User: What does the starting design look like, and how does it sit on its target?

The target is a STAS-like domain-containing protein from Deinococcus: MMMSKVYSKMDFFTLKIAEFLGTEICISQSDGEKVFKEIYSRFQRNERVNLSFANVKFLISAFLNPSLGMLYKYYTPEYLNENLKLSEIAPSQMAMVKEVLRNAKEYYNDQQKAMRDLEDAEESI

The starting minibinder is: MSDKEIIEKAAEKALKDLEEVKKQIKEHPDDPFYVAQAKFFRKEYEMLLAAADSGSIESYKAFFSNQ

Co-folded model of the target and the binder:
Amino acid sequence: MMMSKVYSKMDFFTLKIAEFLGTEICISQSDGEKVFKEIYSRFQRNERVNLSFANVKFLISAFLNPSLGMLYKYYTPEYLNENLKLSEIAPSQMAMVKEVLRNAKEYYNDQQKAMRDLEDAEESI
Amino acid sequence: MSDKEIIEKAAEKALKDLEEVKKQIKEHPDDPFYVAQAKFFRKEYEMLLAAADSGSIESYKAFFSNQ
């Protein structure tokens, strides 16, 4: 029988940010969107992603919100914990990423709750 | 682009995010999320301004080691 789908679930595809973008300076929203689109595409093909921060020299929230924070709009924390891992990340970079992702989880959870509350009302606009 | 120019561009982006979240605070005065976001963006902006004065990307990295 076909084993191809099982194999993609067993292995992580390594996406090296600096190599993928052609830059070690990760400060732009548009570069963040490129990383998001690649991760999203891989998830839609049932692949898991290992996002590597190797050679990333500079990183700010303006890049991280559209690249990683945006994932919480489309995927649960449980899904992301199982299908996305971060590697080769310095302690200072990890601290920033954790704070950005914590805020994104809270933001998108609040929006999902608000949408559900509106849908549950007998009259909604 | 020099390190200083890179850091200054990053500071502009952090300031833009801070200004946007200040609007969100006014629109949602009872939601502590936006105040927490503003505190994060303000700290990031202040650290980027300090790093721009030094002209070194390396000076920025110490900011997050103290979280």

Expert: All structures and binding changes here are computed by a prediction model, not measured. Three binder helices meet the target. Binder Ile6, Ile7, Ala10, Leu48, Ile57 and Tyr60 gather around a loop carrying target Phe58 and Ile60. Binder Glu44 hydrogen-bonds to target Ser61, while binder Phe33, Phe40 and Phe64 lie along the target stretch from Met96 to Tyr107.

User: Does F41Y damage the interface?

Expert: Yes, predicted binding suffers badly. Binder Phe41 only grazes target Ser61 and Asn65, whereas tyrosine presses against Ser61 and hydrogen-bonds to Asn65. However, binder Leu48 loses target Ile60, so accommodating the hydroxyl may disturb the neighboring packing.

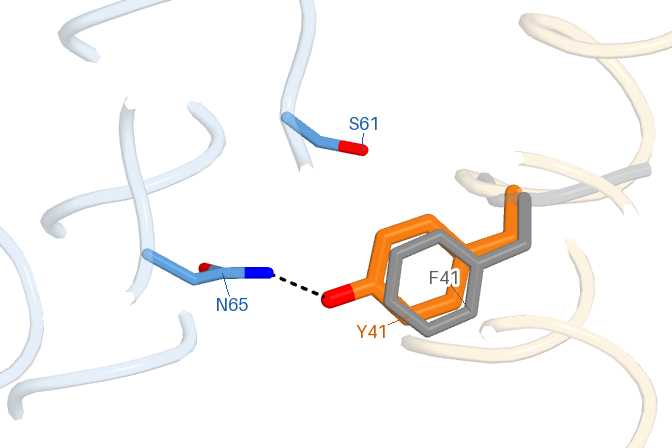
F41Y beside target Ser61 and Asn65, with the old side chain gray, the new one orange and target residues blue. Only one of the repeated predictions is pictured each time, with dashes for its possible hydrogen bonds; the text counts only contacts that most of the models share.

User: Up, down or flat after I6V?

Expert: Roughly flat, by prediction. The shorter valine gives up target Ile25 but keeps Phe58, suggesting that the Ile25 contact is dispensable. The starting design remains the baseline.

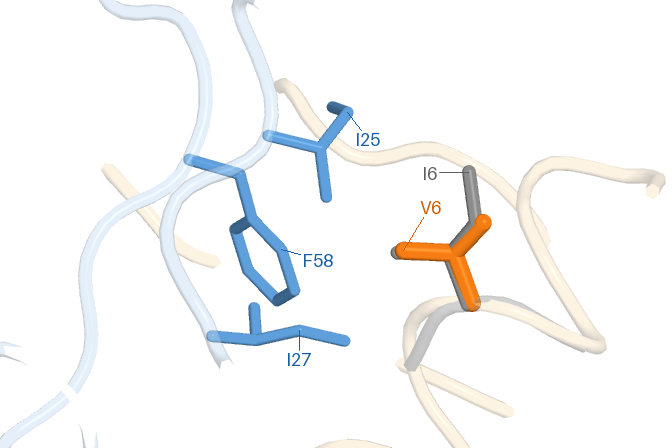
I6V near target Ile25, Ile27 and Phe58.

User: Does F33K/Y60I weaken or strengthen binding?

Expert: It weakens modelled binding, and the binder sits differently. On helix 2, Phe33 rests against target Asn103, Glu106 and Tyr107, but lysine finds no lasting partner. On helix 3, isoleucine keeps target Phe58 and trades target Ile60 for Ile25. Losing either ring could be responsible.

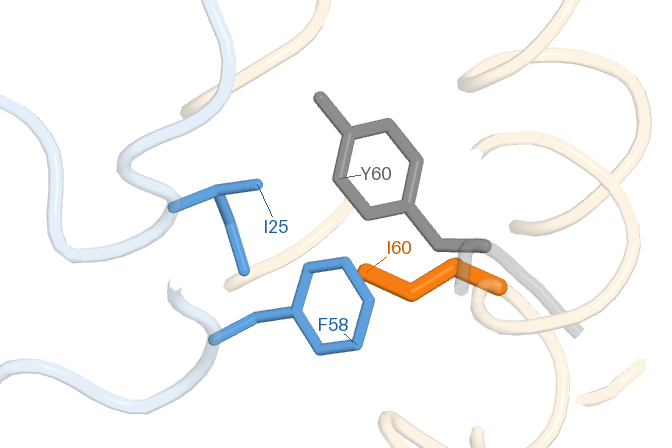
Y60I near target Ile25 and Phe58, with the old binder laid onto the new pose.

User: How does S65L compare with the baseline?

Expert: It is predicted to outperform it. Binder Ser65, on helix 3, hardly reaches target Ser92, while leucine covers both Pro91 and Ser92. The larger nonpolar side chain probably buries surface that serine leaves open. S65L joins the baseline.

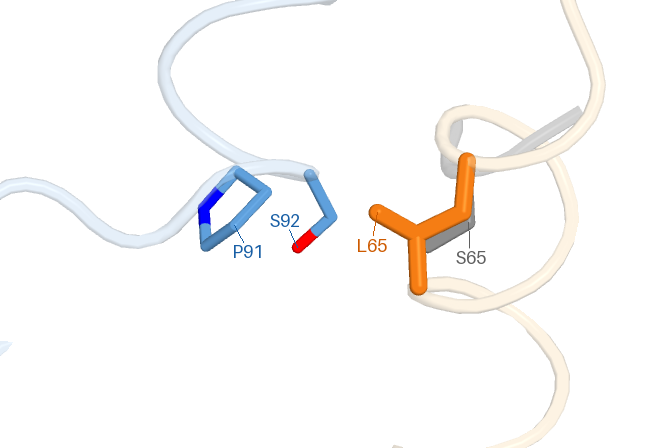
S65L with target Pro91 and Ser92.

User: Does Y34F retain, exceed or fall short of that binding?

Expert: It retains it in the model. Either ring on helix 2 leans against target Tyr107, so the binder's hydroxyl seems to add little. The change is not kept.

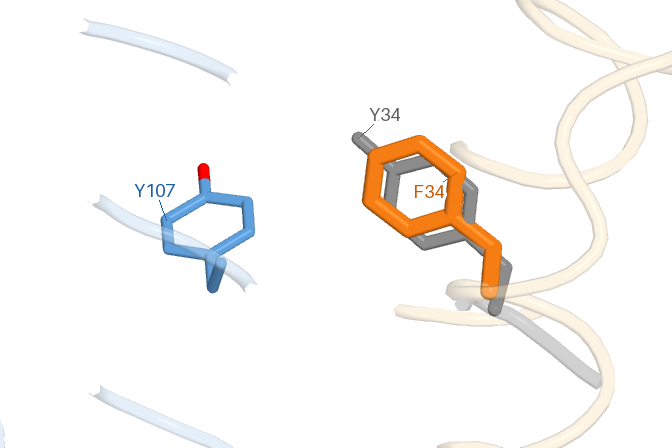
Y34F beside target Tyr107.

User: Should I expect E44N to boost binding?

Expert: No, expect a steep decline. Binder Glu44 hydrogen-bonds to both the backbone and side chain of target Ser61, and with asparagine the model cannot place the binder reliably. Shorter and uncharged, asparagine probably cannot reproduce that pair of bonds.

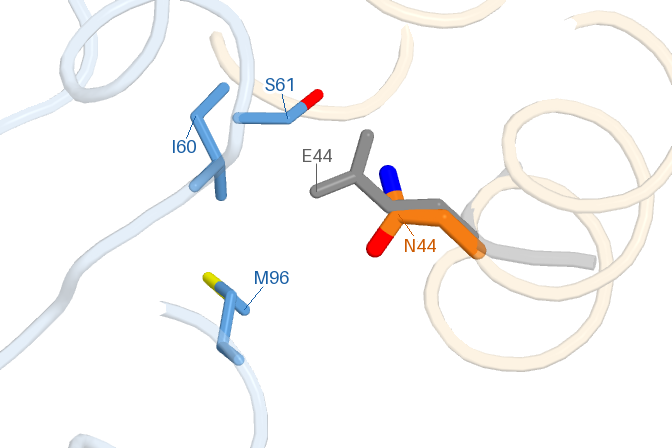
E44N laid onto the earlier pose, near target Ile60, Ser61 and Met96.

User: Would A10G harm the interface?

Expert: Yes, predicted binding drops sharply. The methyl of binder Ala10, on helix 1, nestles among target Ile27, Phe58 and Ile60. Glycine only brushes the two isoleucines, although binder Glu44 fits closer to target Ser61. The lost packing may be costly in this particular baseline, which stays as it is.

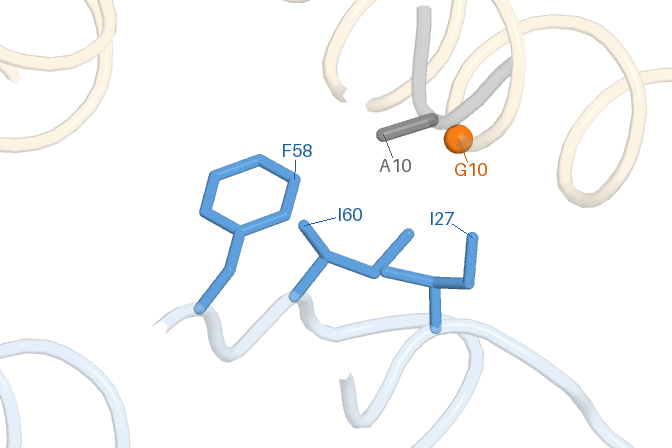
A10G facing target Ile27, Phe58 and Ile60.

User: Which way does binding move with F41D/K61F?

Expert: Far down, in the prediction. Binder Asp41 only skims target Ser61. On helix 3, Lys61 touches target Ser92, and phenylalanine adds target Phe58, Gln93 and Met96. Binder Phe64 also gains target Glu99, but binder Lys13, Phe33 and Leu65 lose target Ser28, Asn103 and Pro91, respectively. The new ring may displace its neighbors, or aspartate may be unsuitable at a formerly nonpolar position.

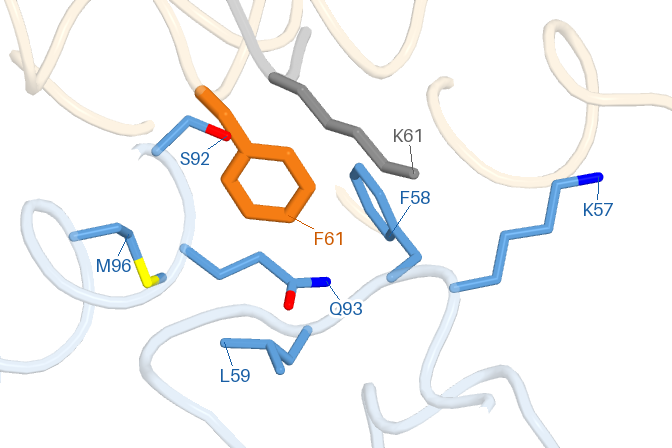
K61F near target Phe58, Ser92, Gln93 and Met96.

User: Is binding stronger or weaker with E44L/K61Y?

Expert: Much weaker, as modelled, with a different pose. Binder Tyr61 reaches target Phe58, Ser92 and Gln93 and hydrogen-bonds to the Leu59 backbone. Binder Leu44 meets target Ile27 and Ile60 but cannot hydrogen-bond to Ser61. That loss would fit E44N, though this round cannot separate the two changes.

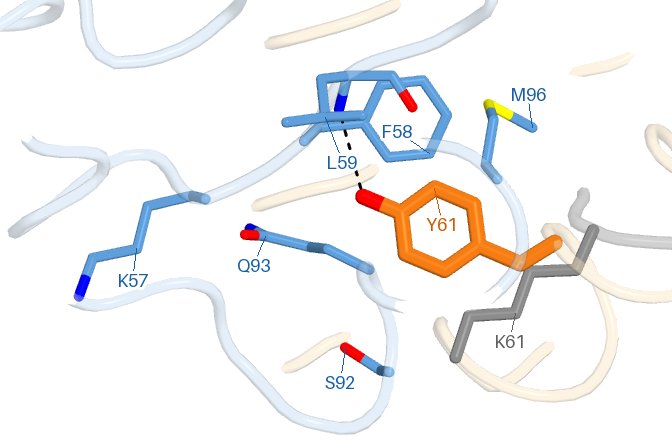
K61Y near target Phe58, Leu59, Ser92 and Gln93, with the old binder laid onto the new pose.

User: Where does K13R/E44P stand against the baseline?

Expert: Its predicted affinity falls far short, and no dependable pose emerges. In the baseline, Lys13 lies along target Ile27 and Ser28, and arginine would keep its charge. Proline removes the side chain that bonds to target Ser61 and tends to kink helices, making it the likelier cause.

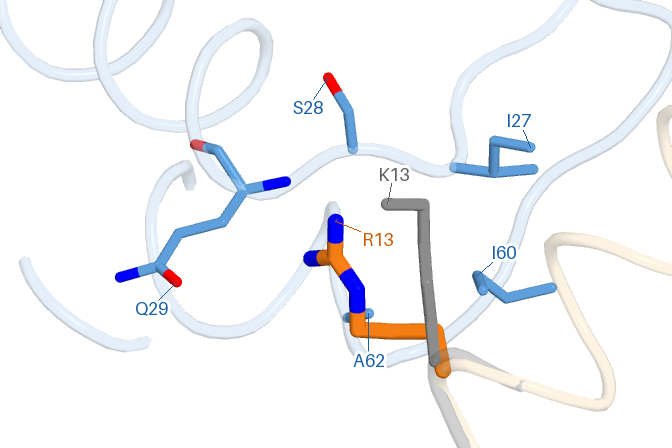
K13R laid onto the earlier pose, near target Ile27, Ser28 and Ile60.

User: Does F33L/E44R match, beat or trail the baseline?

Expert: It trails by a wide margin in the model, and its placement is uncertain. Leucine replaces the ring that meets target Asn103 and Tyr107. Arginine puts a hydrogen-bond donor where glutamate accepts bonds from target Ser61, which could be enough to explain the decline.

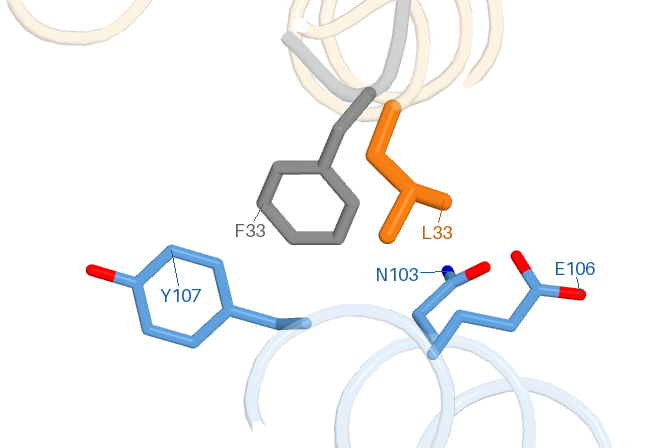
F33L laid onto the earlier pose, near target Asn103, Glu106 and Tyr107.

User: Is a boost likely from F40N/F64V?

Expert: No, a large decline is expected, without a trustworthy pose. Binder Phe40 covers target Ser61, Glu99 and Val100, and binder Phe64 meets Met96. Shrinking both probably leaves too much of this surface uncovered.

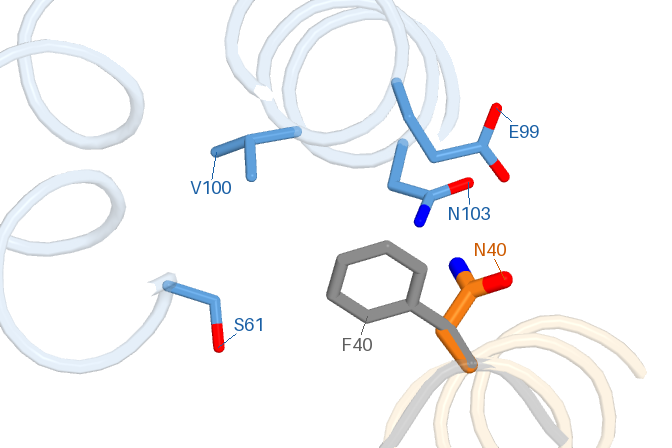
F40N laid onto the earlier pose, near target Ser61, Glu99 and Val100.

User: Does I7L/F40N hurt binding?

Expert: Yes, the predicted loss is large, and the pose shifts. Binder Leu7 still contacts target Phe58, but Asn40 only grazes target Ser61, Asn65 and Asn103. Binder Phe33 loses target Asn103, while binder Lys43 gains a salt bridge to Glu99 and binder Glu44 nestles against Ser61. F40N is common to both rounds, which points to the missing ring without isolating it.

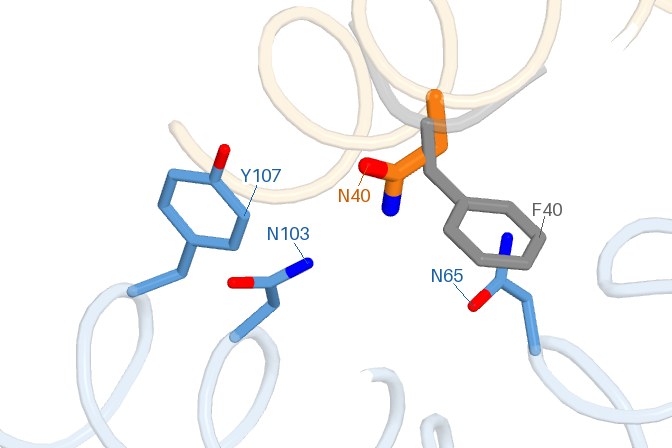
F40N near target Asn65, Asn103 and Tyr107, with the old binder laid onto the new pose.

User: Up, down or flat with A10L/F33W?

Expert: Well down, by prediction, and the model settles on no clear arrangement. Leucine may crowd the space alanine occupies by target Ile27, Phe58 and Ile60, or tryptophan may fit poorly beside target Asn103 and Tyr107.

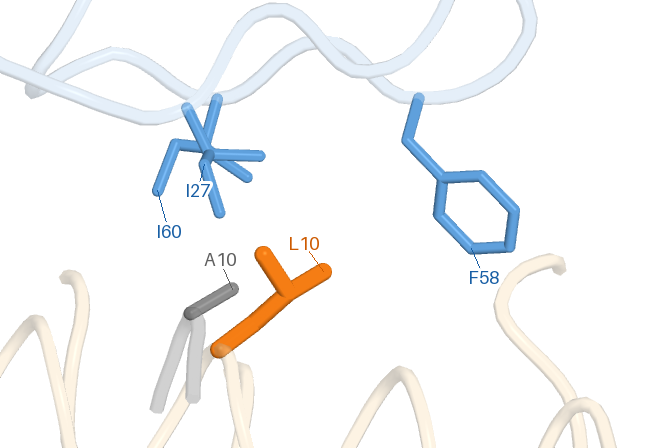
A10L laid onto the earlier pose, near target Ile27, Phe58 and Ile60.

User: Does F64L strengthen or weaken binding?

Expert: It strengthens predicted binding. Leucine keeps the contact with target Met96 and adds Ser92. Met96 also exchanges binder Tyr60 for binder Glu44 as a neighbor. A branched side chain seems to fit here better than the flat ring, and F64L joins S65L in the baseline.

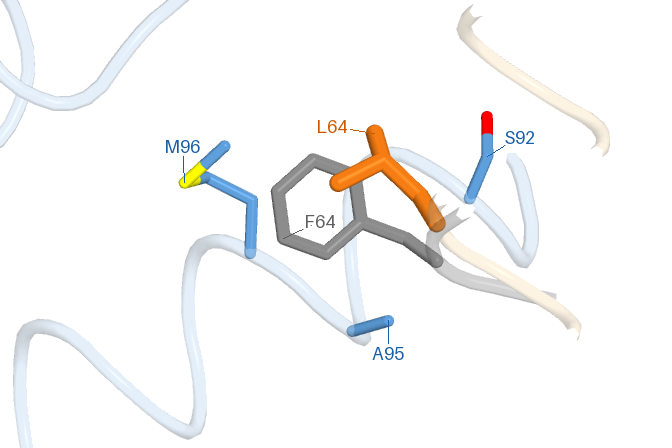
F64L with target Ser92, Ala95 and Met96.

User: How does A10G/K61D compare with the baseline?

Expert: It is predicted to bind better, and both changes are kept. Binder Asp61 touches target Ser92 as lysine does, and adds a hydrogen bond to it. Gly10 loosens alanine's contact with target Phe58 and Ile60, and binder Phe33 loses target Asn103. The new bond is a plausible benefit, but K61D is never tested alone. The contacts do not explain why A10G is tolerated here after its earlier decline; K61D or F64L may alter its effect.

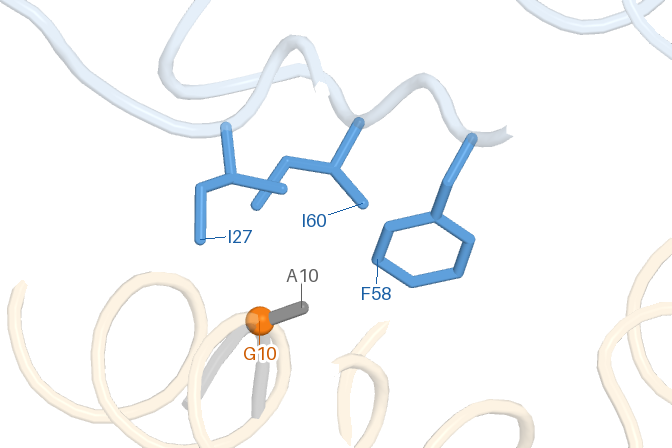
A10G near target Ile27, Phe58 and Ile60.

User: Which design is best overall?

Expert: A10G/K61D/F64L/S65L has a confidently modelled interface and is predicted to bind far better than the start.

Its sequence is: MSDKEIIEKGAEKALKDLEEVKKQIKEHPDDPFYVAQAKFFRKEYEMLLAAADSGSIESYDAFLLNQ

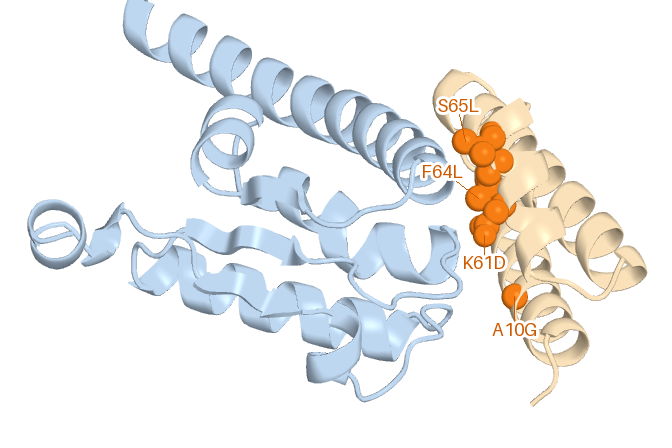
The final complex, with the target pale blue, the binder pale orange and the changed side chains as orange spheres.

User: What does this target want from a binder?

Expert: The predictions favor nonpolar cover for target Phe58 and Ile60, supplied by binder Ile6, Ile7, Leu48, Ile57 and Tyr60. Most clearly, they favor glutamate at binder position 44, bonded to target Ser61, since every variant replacing it fares far worse. Around target Pro91 and Ser92, they favor leucines at binder 64 and 65, and possibly a short hydrogen-bond acceptor at 61.

Keeping the binder's phenylalanines at 33 and 40 and a small residue at 10 looks prudent, although that evidence comes mostly from paired changes, and glycine at 10 depends on context. Binder positions 6 and 34 tolerate modest trimming. The predictions argue against tyrosine at binder 41 and, less firmly, aromatics at 61, where new contacts arrive alongside losses elsewhere or a different pose.